# Nanobody variants against a response regulator receiver domain

The target was a response regulator receiver domain-containing protein from Alphaproteobacteria, possibly represented here by a single domain. The site was a mostly helical surface with adjoining loops.

Target sequence: MTDQPLITIVDDDAGIRSSLDGLVRSLGYRVALFDSAEGFLESQAASECDCVVSDVQMPGGMTGIELISALKATGRTVPIILISAFTGQDARAEAQKAGAYCALRKPFDGEDLVTCIERALTD

Starting nanobody (VHH) sequence: EVQLVESGGGLVQPGRSLTLSCAASGFIDSFFFIGWYRQAPGKQRELVAAIVRGKPIYADSVKGRFTISRDNAKNSIYLQMNSLRPEDTALYYCAAILRSDLDPAYWGQGTQVTVSS

Here is the predicted structure of the unmutated complex.
Amino acid sequence: MTDQPLITIVDDDAGIRSSLDGLVRSLGYRVALFDSAEGFLESQAASECDCVVSDVQMPGGMTGIELISALKATGRTVPIILISAFTGQDARAEAQKAGAYCALRKPFDGEDLVTCIERALTD
Amino acid sequence: EVQLVESGGGLVQPGRSLTLSCAASGFIDSFFFIGWYRQAPGKQRELVAAIVRGKPIYADSVKGRFTISRDNAKNSIYLQMNSLRPEDTALYYCAAILRSDLDPAYWGQGTQVTVSS
Repeated sequence: MTDQPLITIVDDDAGIRSSLDGLVRSLGYRVALFDSAEGFLESQAASECDCVVSDVQMPGGMTGIELISALKATGRTVPIILISAFTGQDARAEAQKAGAYCALRKPFDGEDLVTCIERALTD
Repeated sequence: EVQLVESGGGLVQPGRSLTLSCAASGFIDSFFFIGWYRQAPGKQRELVAAIVRGKPIYADSVKGRFTISRDNAKNSIYLQMNSLRPEDTALYYCAAILRSDLDPAYWGQGTQVTVSS
């Protein structure tokens, strides 16, 4: 129990945070929740997490793509899964170029997120 | 190419203060992210403080003790470190990211801070 992976969820939408919290905990993982990338980066979870699930657009703050760059600066290779409405052409490809492990378009199946998380933790 | 040069490290007693400086060769206000990381022996590198789109953020462990600031005229950032503790002992790096999603981070060589009685 004490060695379960820590999954961080970063999304400014409280409903999405709650839904993902329940889903990820049902897999047996630990969860840390943040409503902003800045709050996550300020926390101890930024140095301890094993995987990040982040929204791309978070109004008034750092985007999920910008969060990827900030985490690379730590020297850790932490897999980051981006979720978003993806409003532009090839936005999923842009997320992957920035270093996202997976990119999921809202709305997405919970099973697709589970697959992304489980692959990220074993690779 | 961006070059970052840190200075101001040293050996200090607990409770004392230090100011770290980071001089940049590029325009400092054009960086999406510029700030300070530290790495203690045997530990992973961690964020200390940064200016992100002009707004400061601080690791929880240093809030209230450390202050980051920017001087555009000198193209530099500073880290004022007050009430230093032995656990602040680390190699401190200045780091910058010009664009959020496509550029590599730029790093200085680091400046050592040692807090010991």

On the target, the site combined acidic Glu38, Glu42 and Glu66 with nonpolar Leu41, Met62, Ile65, Ala70 and Ala73. Numbering runs sequentially along each chain and follows no antibody scheme. All structures and binding changes described here were computed predictions, not measurements. Each variant was compared with the reference, meaning the best design up to that point, and every edit was in the binder.

## CDR2 and the neighbouring loops

The first variant changed alanine 59 to methionine in CDR2, where the alanine had only grazed target Glu42. The edit was predicted to be deleterious and was dropped. No reliable bound model emerged, so a lack of room for the longer side chain was only a possible explanation.

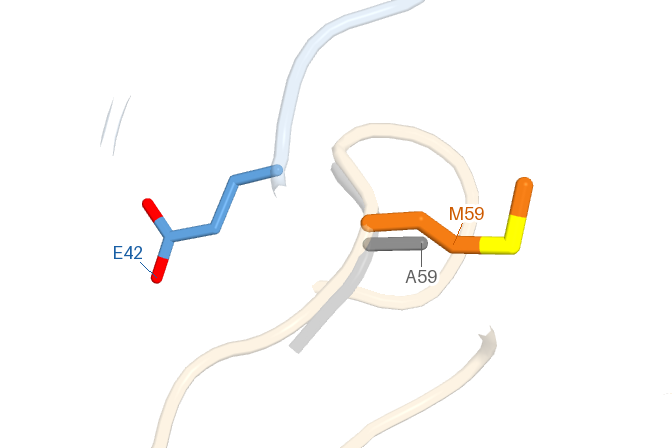
Alanine 59 to methionine beside target Glu42, with the old side chain in gray, the new one in orange and the target in blue. Each close-up shows one of several predicted models, with close polar atoms joined by dashes; the text counts only contacts that most of the models share.

The next variant combined phenylalanine 32 to lysine in CDR1 with arginine 99 to leucine in CDR3. Phe32 had rested against target Met62 and Glu66, while Arg99 had no lasting contact. The pair was expected to reduce affinity sharply. The binder could not be placed with confidence, perhaps because lysine was a poor substitute for an aromatic ring against methionine.

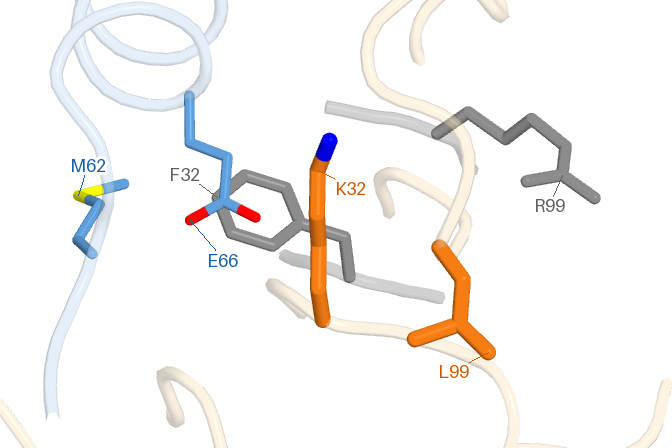
Phenylalanine 32 to lysine and arginine 99 to leucine, with target Met62 and Glu66.

Serine 100 to asparagine altered a CDR3 residue that made no consistent contact with the target. It was predicted to be neutral and was not kept. Asparagine found no partner either, which probably explained why this polar exchange mattered little.

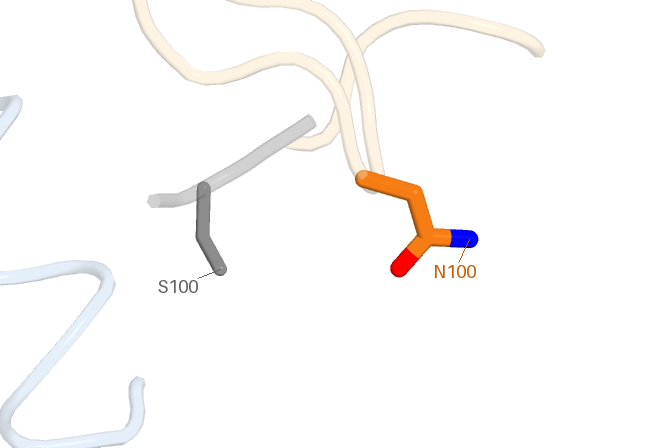
Serine 100 to asparagine, with the old binder laid onto the new pose and no target residue near enough to draw.

Serine 100 to asparagine was then paired with phenylalanine 32 to arginine, replacing the ring that lay on target Met62 and Glu66. The calculation strongly disfavored this variant, and its pose was uncertain. Since the asparagine edit had been neutral alone, Arg32 was the likely cause. A nearby glutamate was apparently not enough to make a positive charge suitable here.

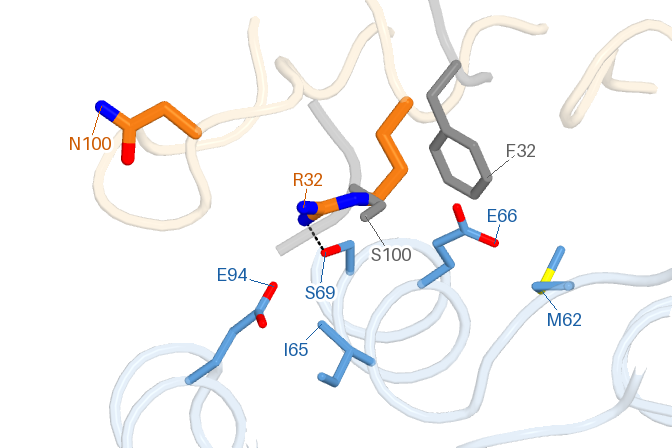
Phenylalanine 32 to arginine and serine 100 to asparagine, with target Met62, Ile65, Glu66, Ser69 and Glu94.

Two CDR2 edits came together, arginine 53 to histidine and isoleucine 57 to arginine. Arg53 had formed a salt bridge with target Glu66 and a hydrogen bond to the target's Gly61 backbone. Ile57 had nestled against target Glu38, Leu41 and Glu42. This variant was expected to be a much weaker binder. It gave no dependable pose, and although lost nonpolar packing at position 57 was plausible, the comparison did not separate the edits.

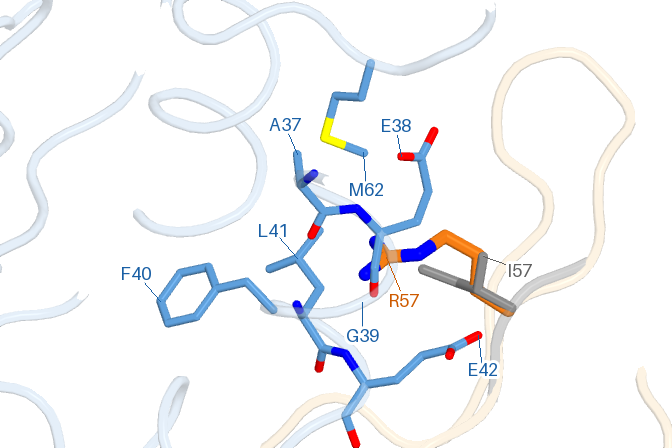
Isoleucine 57 to arginine, laid onto the reference pose, near target Glu38, Leu41, Glu42 and Met62.

Arginine 53 to phenylalanine was combined with serine 100 to arginine. Of the old residues, only Arg53 had engaged the target, at Gly61 and Glu66. The edits were expected to hurt considerably. The bound arrangement was unresolved, but a phenyl ring could offer neither of the arginine's polar interactions, which may have contributed.

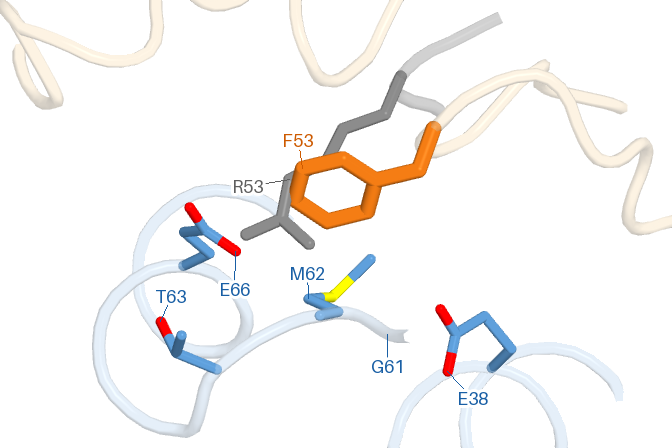
Arginine 53 to phenylalanine, with target Glu38, Gly61, Met62, Thr63 and Glu66.

Alanine 59 to glutamate revisited the light contact with target Glu42. It was predicted to be strongly deleterious, and no convincing complex was obtained. Added bulk, compounded by repulsion between two carboxylates, was a reasonable inference.

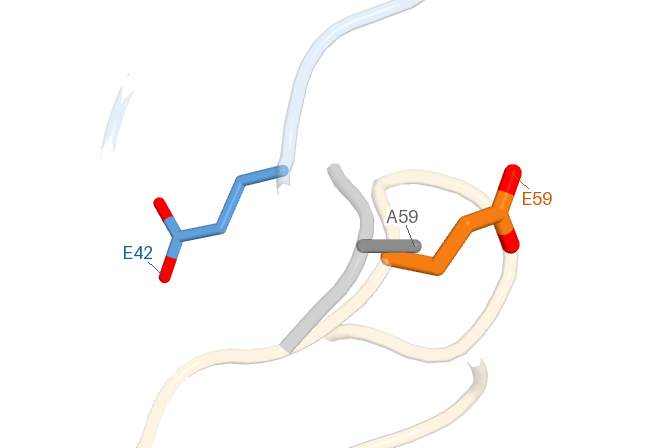
Alanine 59 to glutamate beside target Glu42.

## CDR3 and the adjacent helices

Arginine 99 to leucine was next made alone, at a position with no stable target partner. It was expected to leave affinity about unchanged and was not retained. The leucine merely brushed target Glu66. This neutrality suggested that Lys32 had caused the loss in the earlier pair.

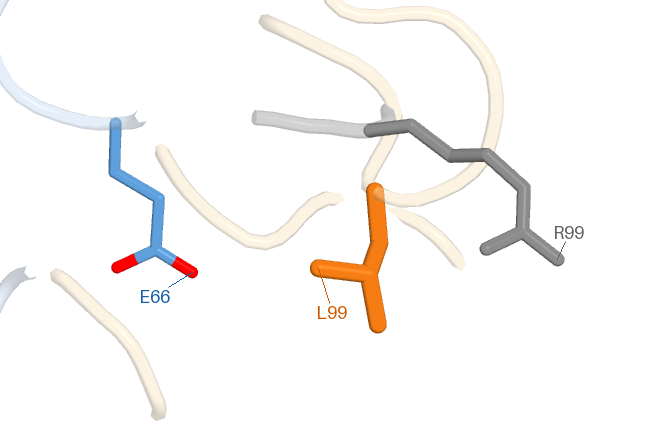
Arginine 99 to leucine near target Glu66.

Another variant joined tyrosine 58 to aspartate in CDR2 with aspartate 101 to glutamate in CDR3. The Tyr58 backbone had hydrogen-bonded to target Glu42, and Asp101 had touched target Ile65 while lying near the like charge of target Glu94. The calculation heavily disfavored the combination. With no trustworthy pose, the cause remained open, though either edit could have increased repulsion from a target glutamate.

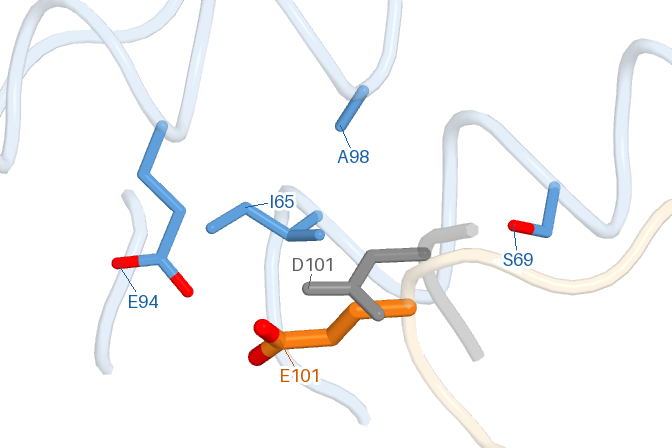
Aspartate 101 to glutamate, laid onto the reference pose, with target Ile65, Ser69, Glu94 and Ala98.

Alanine 105 to isoleucine enlarged a CDR3 residue that had made no persistent contact. The edit was expected to enhance affinity, and this variant replaced the starting design as the reference. Ile105 lay against target Lys72 and Ala73, and binder Leu102 gained packing against target Ile65 and Glu66. The branched side chain probably reached nonpolar helix surface that alanine could not, and may have helped to seat the rest of the loop.

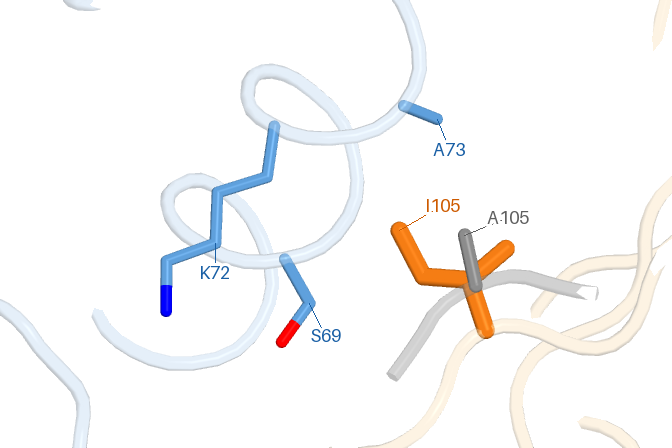
Alanine 105 to isoleucine, with target Ser69, Lys72 and Ala73.

## Around target Met62, Glu66 and Glu42

With Ile105 in place, phenylalanine 32 to tyrosine was combined with leucine 102 to isoleucine. Phe32 had contacted target Met62 and Glu66. Leu102 had lain against target Ile65 and Glu66, with a backbone hydrogen bond to target Ser69. The variant was expected to bind far more weakly. Its placement was uncertain, so neither the added hydroxyl nor the shifted branch could be singled out.

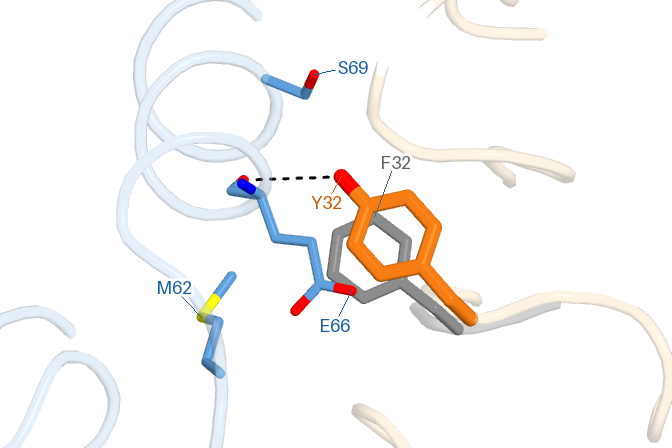
Phenylalanine 32 to tyrosine in the paired variant, with target Met62, Glu66 and Ser69.

Phenylalanine 32 to tyrosine was then made alone, adding one hydroxyl to the ring on target Met62 and Glu66. It was predicted to be highly deleterious. Tyr32 kept the Glu66 contact but lost Met62, which binder Phe33 touched instead. Binder Leu102 lost its packing on target Ile65 and Glu66 and its hydrogen bond to Ser69. It met target Lys97 instead, while binder Asp101 returned to target Ile65. The site seemed unable to accept the hydroxyl without disturbing CDR3.

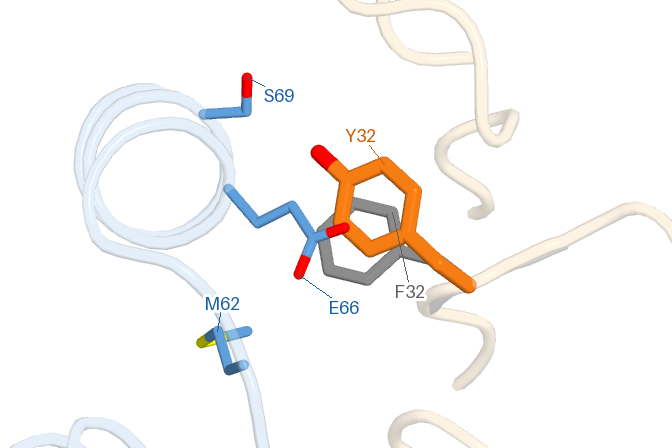
Phenylalanine 32 to tyrosine alone, with target Met62, Glu66 and Ser69.

Alanine 59 to aspartate again replaced the small residue at the edge of target Glu42. This was expected to reduce affinity greatly, and the model did not settle on a pose. All three replacements were consistent with limited space, and the larger losses with the two acids suggested charge repulsion as well.

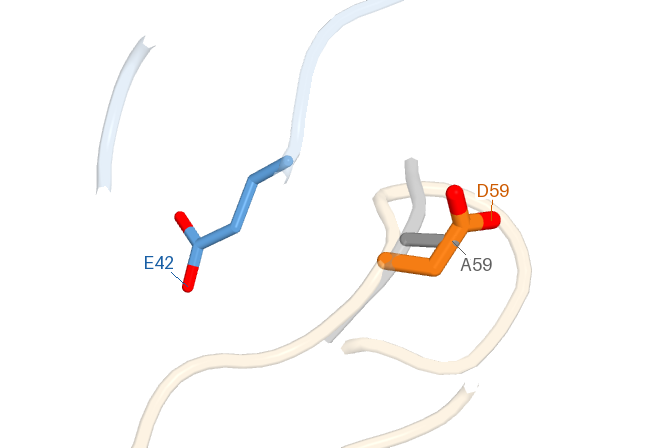
Alanine 59 to aspartate beside target Glu42.

Phenylalanine 32 to glutamine accompanied isoleucine 97 to tryptophan. Phe32 had covered target Met62 and Glu66, and Ile97 in CDR3 had touched target Ser69. The calculation disfavored the pair by a wide margin. Trp97 reached both Ser69 and Ala70 on the target, but Gln32 only skimmed Glu66. Binder Phe33 lost its contact with target Ala70, and binder Leu102 lost its packing. Removal of the ring, crowding by tryptophan, or both could have been responsible.

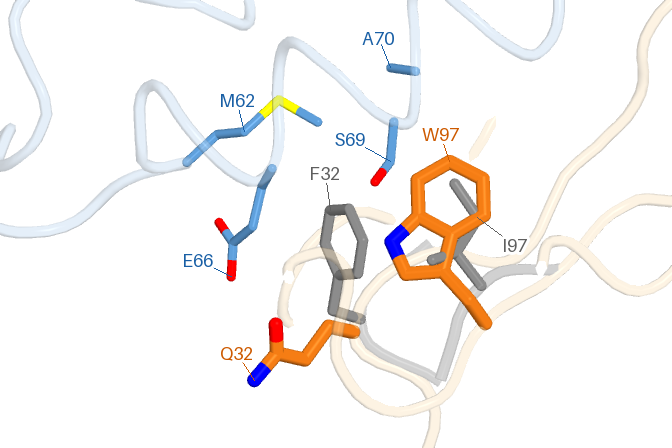
Isoleucine 97 to tryptophan and phenylalanine 32 to glutamine, with target Met62, Glu66, Ser69 and Ala70.

Phenylalanine 32 to isoleucine was paired with arginine 53 to asparagine. Both old residues had contacted target Glu66, with Phe32 also on target Met62 and Arg53 on target Gly61. The edits were expected to hurt badly. Ile32 retained only Glu66, Asn53 made faint contact with target Gly60 and Gly61, and binder Arg45 lost a hydrogen bond to the target's Ala73 backbone. Losing Met62 packing and polar anchoring together was the likely cost.

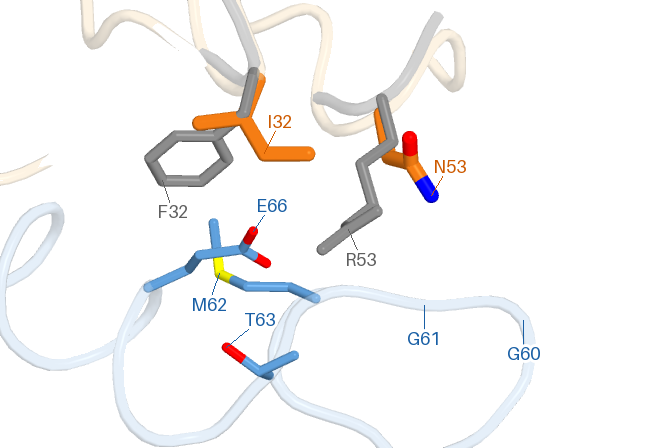
Arginine 53 to asparagine and phenylalanine 32 to isoleucine, with target Gly60, Gly61, Met62, Thr63 and Glu66.

Isoleucine 57 to valine removed one carbon from the side chain lying against target Glu38, Leu41 and Glu42. The variant was expected to be a far weaker binder and yielded no reliable complex. Together with the earlier arginine variant, it suggested that this position needed a close nonpolar fit, with hydrophobic character alone being insufficient.

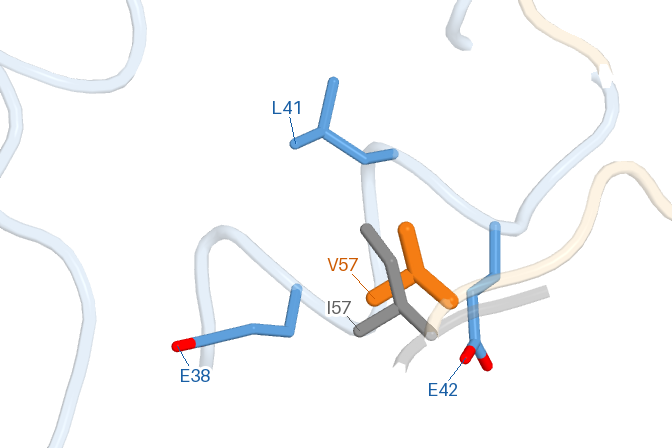
Isoleucine 57 to valine, with target Glu38, Leu41 and Glu42.

Arginine 53 to histidine reappeared, now with tyrosine 58 to histidine. Arg53 had engaged target Gly61 and Glu66, and Tyr58 had bonded through its backbone to target Glu42. The pair was predicted to be beneficial and joined Ile105 in the reference. His53 hydrogen-bonded to Glu66 in place of the salt bridge, and His58 kept the backbone bond. Binder Gln44 gained a hydrogen bond to target Arg76, although binder Asp60 came near the like charge of target Glu42. These contacts did not clearly explain the gain, and neither histidine could be credited alone. The result did point to Arg57 as the likely problem in the earlier His53 variant.

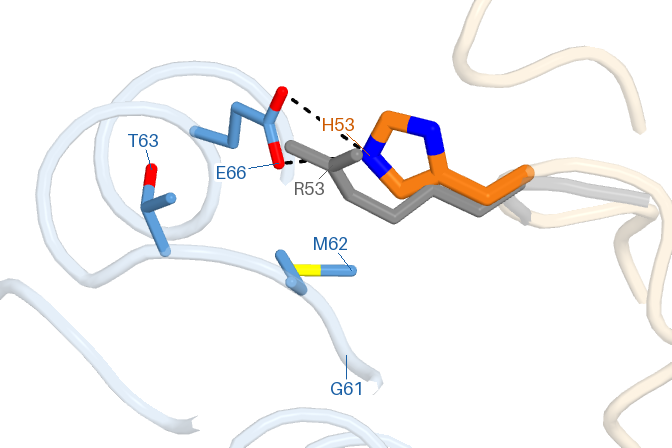
Arginine 53 to histidine, with target Gly61, Met62, Thr63 and Glu66.

## The margins of CDR1 and CDR3

Isoleucine 28 to leucine in CDR1 was combined with leucine 98 to glutamate in CDR3. Neither old residue had held a contact with the target. The calculation favored this variant, which became the reference. Neither new residue engaged the target either, so the contacts left the gain unexplained, though an effect on loop shape was conceivable.

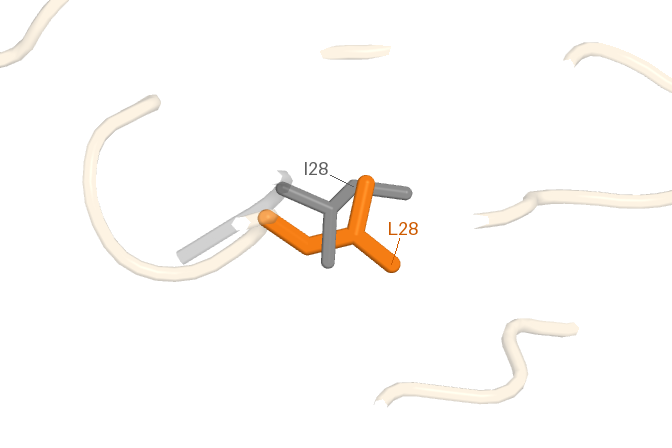
Isoleucine 28 to leucine, with no target residue near enough to draw.

## The interface as a whole

The best design carried Leu28, His53, His58, Glu98 and Ile105. It was expected to be a much stronger binder than the starting nanobody, and its interface was modelled with confidence.

Final sequence: EVQLVESGGGLVQPGRSLTLSCAASGFLDSFFFIGWYRQAPGKQRELVAAIVHGKPIHADSVKGRFTISRDNAKNSIYLQMNSLRPEDTALYYCAAIERSDLDPIYWGQGTQVTVSS

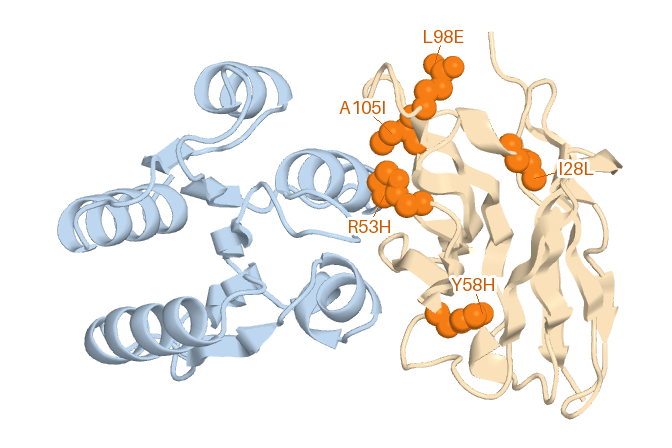
The final complex, with the target in pale blue, the binder in pale orange and the side chains that differ from the start as orange spheres.

The predictions favored a binder with closely fitted nonpolar side chains: Phe32 on target Met62 and Glu66, Ile57 on target Glu38, Leu41 and Glu42, and Ile105 on target Lys72 and Ala73. Binder Phe33, Tyr37, Ile97, Leu102 and Trp107 added packing along the target helix from Ile65 to Thr74. The preferred designs also offered target Glu66 a hydrogen-bonding or charged partner at position 53, and held target Glu42 through the backbone at positions 58 and 60 and a salt bridge from binder Lys63.

The calculation disfavored every variant that replaced binder Phe32 or Ile57, even with tyrosine or valine respectively. It also disfavored larger residues at position 59, especially acidic ones. The single edits at positions 99 and 100 made little predicted difference, and no variant that introduced lysine or arginine was favored, despite the site's glutamates.